# Fitting a nanobody to the helices of VirB7

In the middle of a helix on this target sits a glycine, which has no side chain and so leaves its backbone open to a partner. The target is VirB7, a putative type IV secretion system lipoprotein from Bacteroidota, and the binder is a nanobody. All structures and binding effects here are computed rather than measured, and they may be mistaken.

Target sequence: MKKIITILSVAALLAACSGGGNSGSNLAKEVCDCYQKANGMDASDPNRAKAQADCLASQGLAWNKIKDNQKEADEFNKIIADCGKELIKKSVQ

Starting nanobody: EVQLVESGGGLVQPGGSLRLSCAASGFIFSRSIMGWFRQAPGQEREFVALISAAGDETDYSDSARGRFTISRDNAKNTVYLQMNSLKPEDTGVYFCAANVALPSGFLSLIIYWGQGTQVTVSS

The predicted pose of the binder on its target:
Amino acid sequence: MKKIITILSVAALLAACSGGGNSGSNLAKEVCDCYQKANGMDASDPNRAKAQADCLASQGLAWNKIKDNQKEADEFNKIIADCGKELIKKSVQ
Amino acid sequence: EVQLVESGGGLVQPGGSLRLSCAASGFIFSRSIMGWFRQAPGQEREFVALISAAGDETDYSDSARGRFTISRDNAKNTVYLQMNSLKPEDTGVYFCAANVALPSGFLSLIIYWGQGTQVTVSS
């Protein structure tokens, strides 16, 4: 009766979305979704820290794609900051 | 290593005031989002307040709005919660929380927590 919970890697999430766009806003939304899943894992789950680290790595890759375009970088940073505020407000642990 | 250390909790009468502090280290405080949570015994932590990195945007829970003020001093790497008009239902452990900006140059959306400081509002 135990389900094996498959945790999608951050790299797999980026690969699934990379064909749709490299805009700062789309990349930031993908990064935010990664953290929403990883931060929502039970604090005792041994895979939580790795999932969070994968999100951080994916964030760096996404940033490198658009950091030299100021419009896209500004959109990325705004969505990441908005996501951070929402993640803090919804946190229970 | 990210560290968040709360202080300033204590016992206070209803209608009283307390100022909580959270000293931060191990990250770029001036680019980090900071917040306060509280937890009563047997309950989950609940949001109290947050403040943006620049300090120009704040948000509060309904129970905190109008009574509590979050602020930050980026020169001292410290976030504050001024709590006025305290009520018994404000009793709990208050936690500092952060999305921290790492030396790599971007904001981590992992939520980091302090150890908490006890606030007790009782006659």

Numbering runs sequentially along each chain and follows no antibody scheme. Each mutant changes the template, meaning the best nanobody so far, and is compared with it.

## Leu107Thr

What does a small polar side chain do at this CDR3 position? Leu107Thr comes out behind in the prediction. The backbone hydrogen bond to target Gln59 survives, but leucine's contact with target Ile80 goes. Nearby, binder Leu109 loses its hydrogen bond to target Asn39, suggesting that the loop shifts.

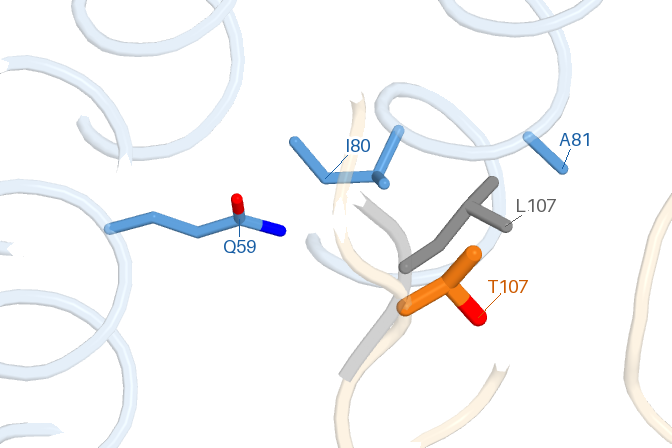
Leu107Thr near target Gln59 and Ile80, with the old side chain gray, the new one orange and target residues blue. In every panel, a dashed line is a polar contact in that particular model; some don't hold up in repeat predictions, and the text doesn't count them.

## Leu109Tyr

How does tyrosine fare two residues along? Leu109Tyr is expected to reduce affinity sharply. Leucine nestles among target Tyr35, Ile80, Cys83 and Leu87, while its backbone bonds to Asn39. The mutant has no reliable binding pose, perhaps because this mostly hydrophobic pocket cannot accommodate a hydroxyl-tipped ring.

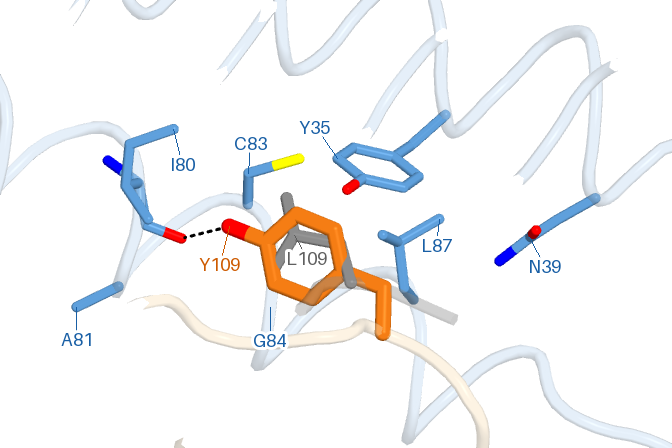
Leu109Tyr among target Tyr35, Ile80, Cys83 and Leu87.

## Ile110Asn

What if the next CDR3 residue becomes an amide? Ile110Asn falls behind in the prediction. Isoleucine lies against target Tyr35 and Gln52, whereas asparagine keeps only Gln52. A polar amide is probably a poorer partner for the aromatic ring.

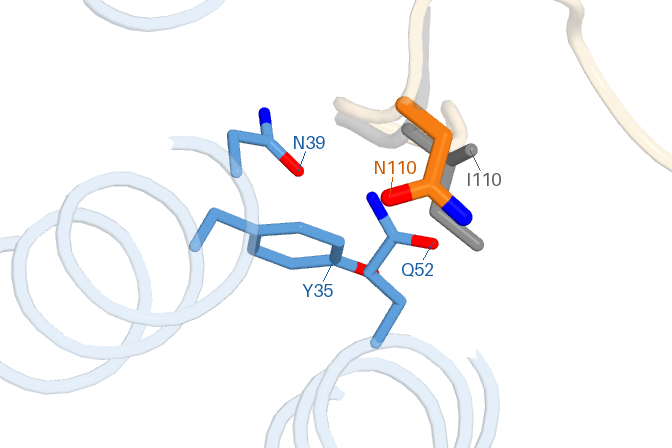
Ile110Asn beside target Tyr35, Asn39 and Gln52.

## Ile111Tyr

Does an aromatic ring suit the end of CDR3? Ile111Tyr comes out far behind in the prediction. Isoleucine meets target Leu87 and Ile88, hydrocarbon against hydrocarbon. With tyrosine the nanobody cannot be placed confidently, which suggests there is little room against this helix.

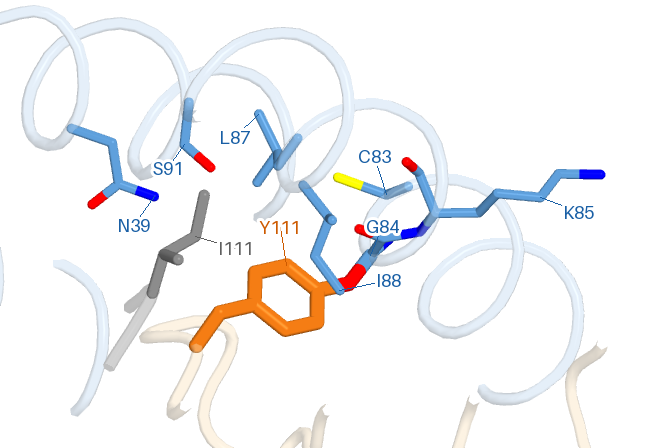
Ile111Tyr beside target Leu87, Ile88 and Ser91.

## Asp59Gly

What happens when CDR2 sheds an acidic side chain? Asp59Gly is expected to reduce affinity greatly. Aspartate forms a salt bridge with target Lys89, and the mutant yields no convincing complex. The missing charge is a likely cause, though glycine could also loosen the backbone.

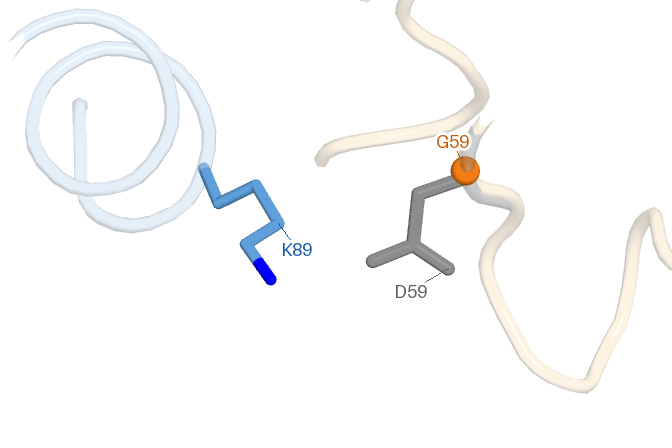
Asp59Gly near target Lys89, with the mutant laid onto the template's pose.

## Ile111Val

How does position 111 respond to having one carbon fewer? Ile111Val comes out ahead in the prediction and becomes the template. Valine keeps target Ile88 and trades Leu87 for Ser91, while the binder's framework Arg45 gains a contact with target Val92. Given the tyrosine result, a compact side chain seems to let the nanobody settle against the helix.

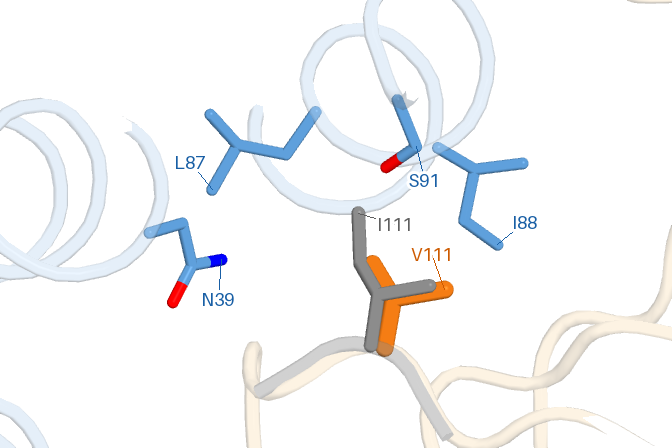
Ile111Val beside target Leu87, Ile88 and Ser91.

## Leu109Phe

Would a ring without a hydroxyl suit position 109? Leu109Phe lands far behind the new template in the prediction. Leucine's fit among target Tyr35, Ile80, Cys83 and Leu87 gives way to an uncertain pose. Tyrosine's hydroxyl was therefore probably not the whole problem, and size or shape matters too.

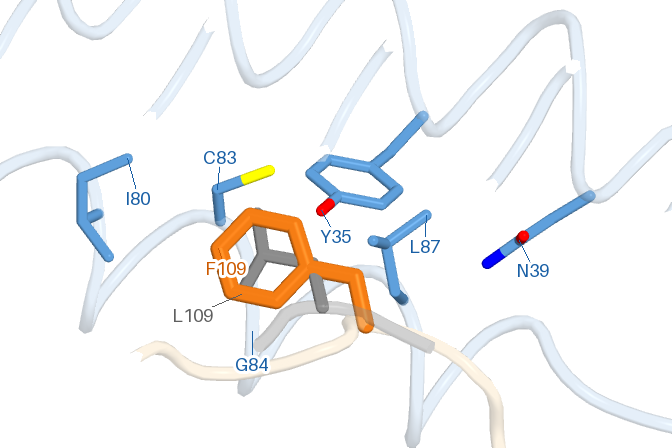
Leu109Phe among target Tyr35, Ile80, Cys83 and Leu87.

## Asn99Gln

What comes of lengthening an amide at the start of CDR3? Asn99Gln is expected to enhance affinity greatly, and it joins Val111 in the template. Both amides touch target Gly84 and Ile88, but glutamine also makes a hydrogen bond to the backbone of Gly84, the exposed glycine. The extra methylene apparently supplies the reach. Binder Leu109 now touches that glycine as well.

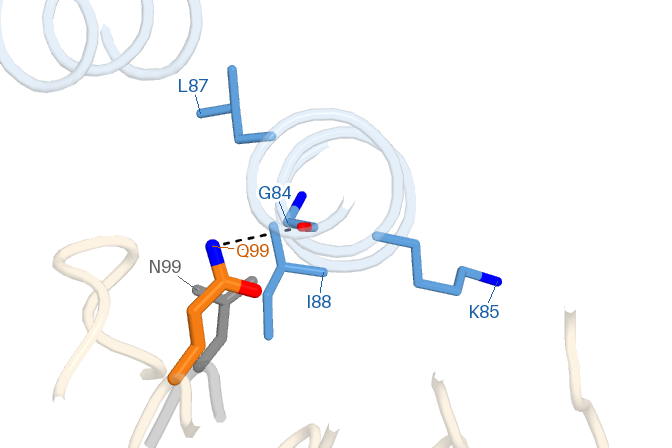
Asn99Gln beside target Gly84 and Ile88.

## Ser108Met

How does a long hydrophobic side chain do in place of this CDR3 serine? The prediction puts Ser108Met far behind. Serine only grazes target Tyr35, Leu56 and Gln59. Methionine makes a firmer contact with Leu56, but binder Leu109 loses target Gly84, so the added bulk may displace its neighbor.

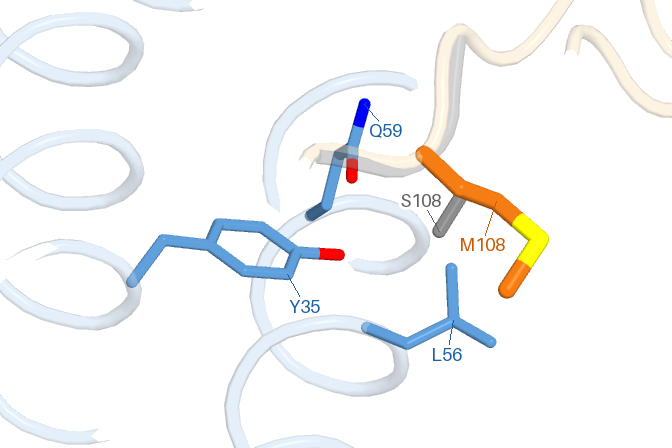
Ser108Met near target Tyr35, Leu56 and Gln59.

## Ile33Trp

What does the largest side chain do in CDR1? Ile33Trp is expected to reduce affinity substantially. In this template isoleucine rests on target Gly84. Tryptophan leans on target Lys85 instead, and binder Leu50 picks up target Ile88. The ring may be too large to sit over the glycine.

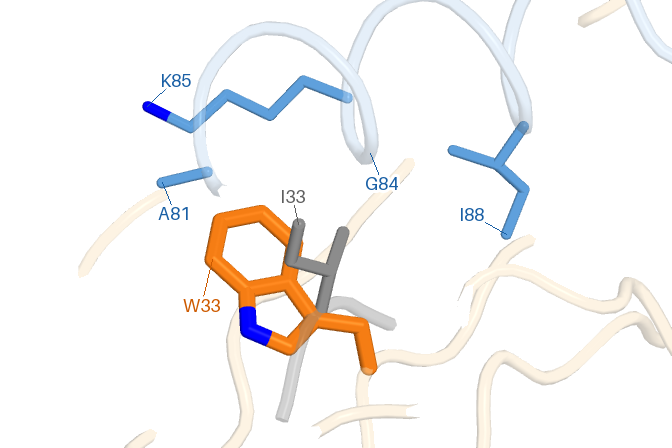
Ile33Trp beside target Gly84, Lys85 and Ile88.

## Leu107Ser

And serine at position 107? Leu107Ser comes out far behind in the prediction. Both residues make the backbone hydrogen bond to target Gln59, and leucine no longer has a steady contact with target Ile80 in this template. The contacts do not explain the drop, though it echoes the threonine result.

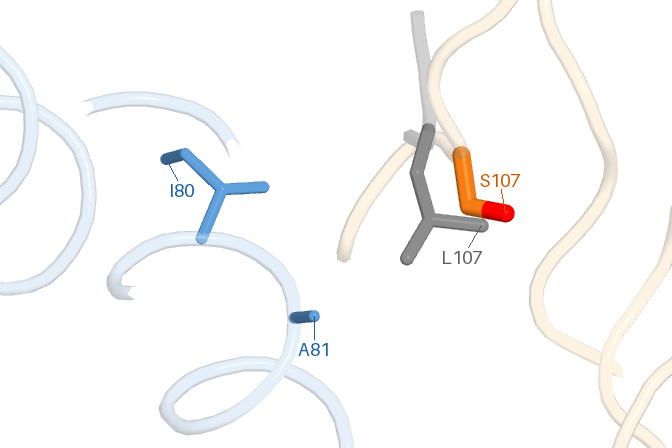
Leu107Ser near target Ile80 and Ala81.

## Leu109Arg

How does position 109 take a positive charge? Leu109Arg is expected to reduce affinity steeply. Leucine sits among target Tyr35, Ile80, Cys83, Gly84 and Leu87, while the mutant finds no dependable pose. Burying a long, charged side chain there would presumably be costly.

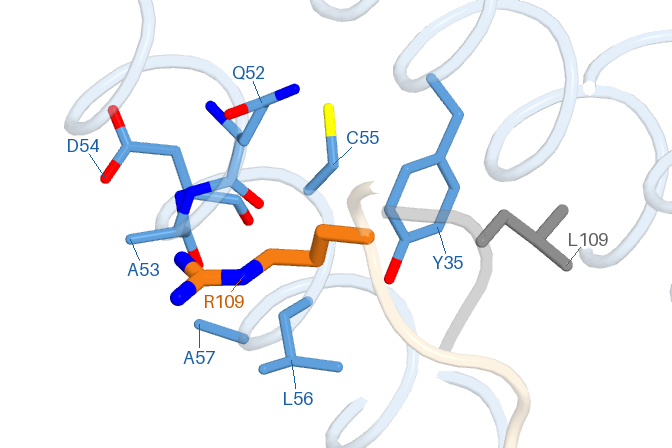
Leu109Arg laid onto the template's pose, with target Tyr35, Gln52 and Leu56.

## Leu102Asp

What about a negative charge earlier in CDR3? Leu102Asp comes out behind in the prediction. Leucine pairs with target Leu56, whereas aspartate makes no lasting contact with the target. A carboxylate likely prefers water to this hydrophobic spot.

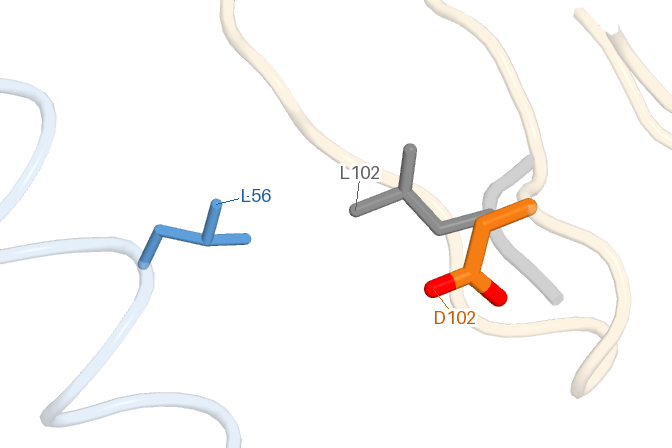
Leu102Asp beside target Leu56.

## Leu109Phe, with Gln99 in place

Does phenylalanine behave differently now that the template carries Gln99? Leu109Phe again finishes far behind in the prediction. This time it has a pose, keeping target Tyr35, Ile80, Gly84 and Leu87 and the backbone bond to Asn39, but losing Cys83. A flat ring seems unable to fill the pocket as branched leucine does.

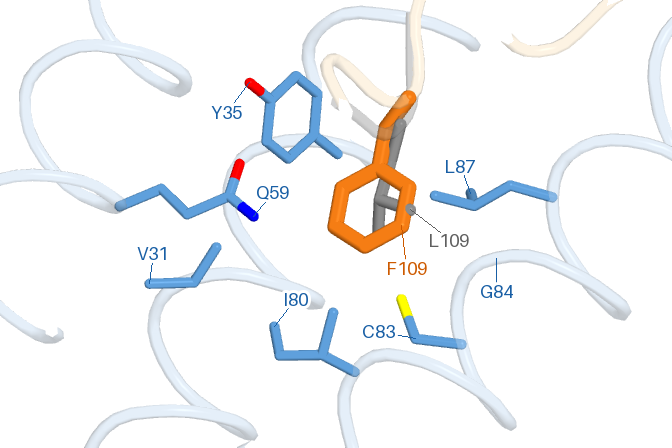
Leu109Phe among target Tyr35, Ile80, Cys83, Gly84 and Leu87.

## Ile33Ser

What if position 33 becomes small and polar? Ile33Ser is expected to reduce affinity markedly. Isoleucine covers target Gly84, and with serine no trustworthy arrangement emerges. Together with tryptophan, this points to a need for a medium-sized hydrophobic side chain.

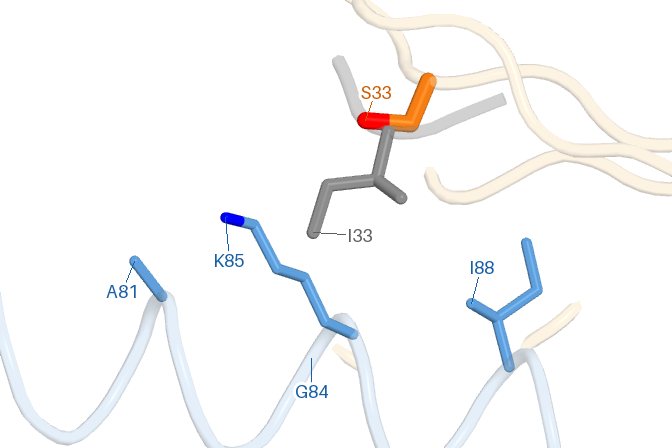
Ile33Ser beside target Ala81, Gly84, Lys85 and Ile88.

## Ile110Gln

How does a longer amide fare at position 110? Ile110Gln ends up far behind in the prediction. Isoleucine's contact with target Gln52 disappears, and glutamine merely brushes target Tyr35. The loop appears to rearrange: binder Ser104 gains a backbone hydrogen bond to target Trp63, but binder Leu102 leaves target Leu56, and binder Leu109 loses target Asn39 and Gly84.

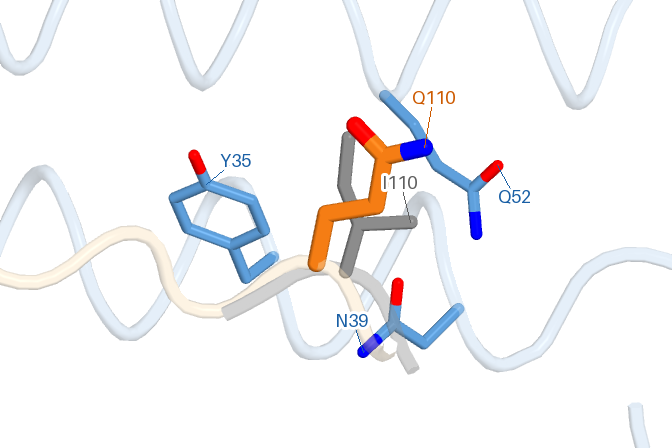
Ile110Gln beside target Tyr35, Asn39 and Gln52.

## Gly35Arg

What follows when a CDR1 glycine gains a long, charged side chain? The prediction leaves Gly35Arg far behind. Glycine lies just within reach of target Ile88, and the mutant has no well-defined placement. Arginine probably crowds the interface and brings charge against a hydrophobic surface.

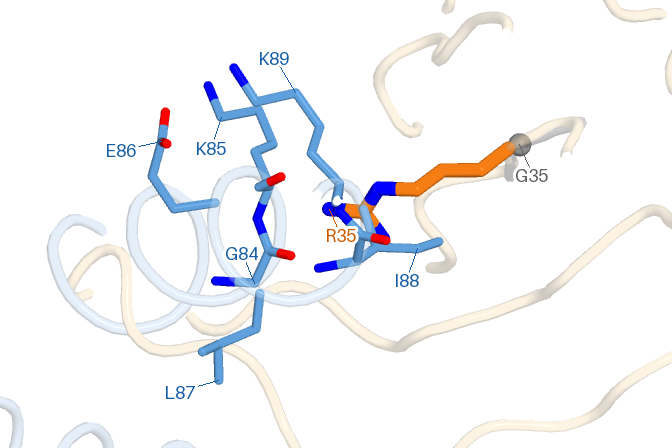
Gly35Arg laid onto the template's pose, near target Gly84, Lys85 and Ile88.

## Gln99Val

Does a hydrophobic side chain suit position 99? Gln99Val is expected to reduce affinity strongly. Valine still touches target Gly84 and Ile88, but its side chain cannot hydrogen bond, and binder Leu109 loses its Gly84 contact. Binder Leu50 and Ala97 both gain target Ile88, which apparently does not compensate.

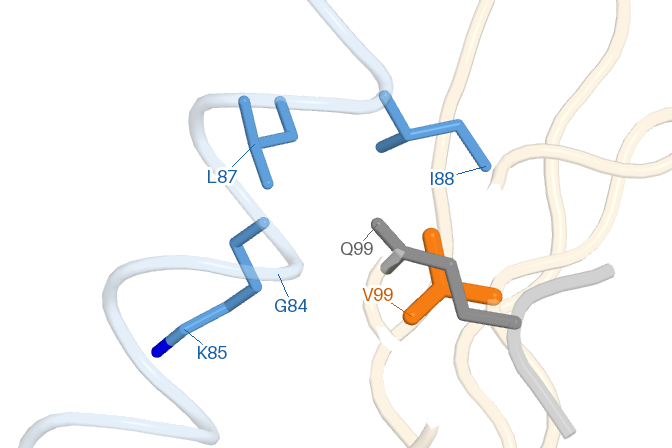
Gln99Val beside target Gly84 and Ile88.

## Gln99Lys

What about lysine, which is also long and can donate hydrogen bonds? Gln99Lys comes out far behind in the prediction. Glutamine bonds to target Gly84 and lies against Ile88, while lysine gives no credible pose. The site seems to favor a neutral donor, perhaps because a charge would be buried without a partner.

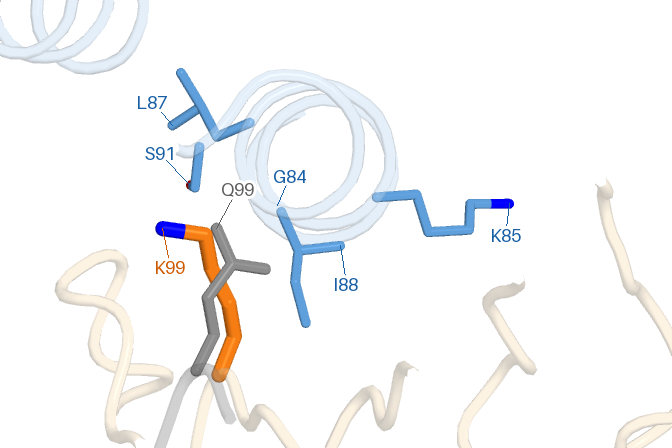
Gln99Lys beside target Gly84, Lys85 and Ile88.

## The resulting nanobody

The best design is Asn99Gln + Ile111Val. It comes out far ahead of the starting nanobody in the prediction, with a confidently modelled interface.

Final sequence: EVQLVESGGGLVQPGGSLRLSCAASGFIFSRSIMGWFRQAPGQEREFVALISAAGDETDYSDSARGRFTISRDNAKNTVYLQMNSLKPEDTGVYFCAAQVALPSGFLSLIVYWGQGTQVTVSS

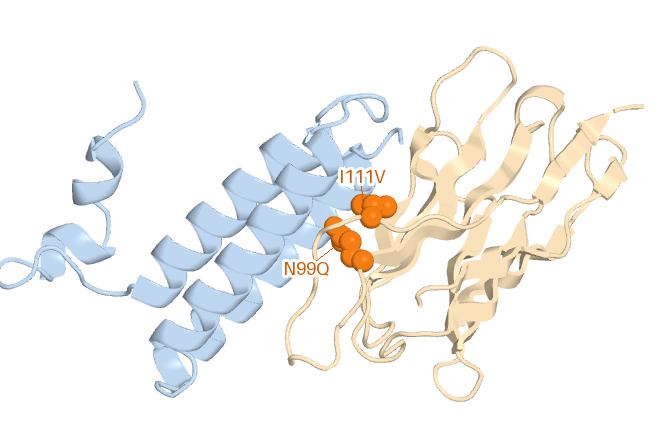
The whole complex, with the target pale blue, the nanobody pale orange and the side chains from Asn99Gln + Ile111Val as orange spheres.

## What this target wants from a binder

The predictions favor a close fit around target Gly84 and its helix. On the binder, that means glutamine at 99 to reach the exposed backbone, isoleucine at 33 to cover the glycine, and compact valine at 111 against target Ile88 and Ser91. Leucine is preferred at 109, in the pocket lined by target Tyr35, Ile80, Cys83 and Leu87.

Around this core, the predictions favor keeping the binder's hydrophobic Leu102, Leu107 and Ile110, along with Asp59 opposite target Lys89. Binder Glu57 pairs with target Lys85, and binder Phe37, Phe47, Phe106 and Trp113 add aromatic contacts, though no mutant tests them.

The changes to avoid, as modelled, are aromatic rings at 33, 109 and 111, positive charges at 35, 99 and 109, methionine at 108, and polar replacements for the hydrophobic residues at 33, 102, 107 and 110. New contacts alone are a poor guide, since several mutants gain one and still fall far behind in the prediction.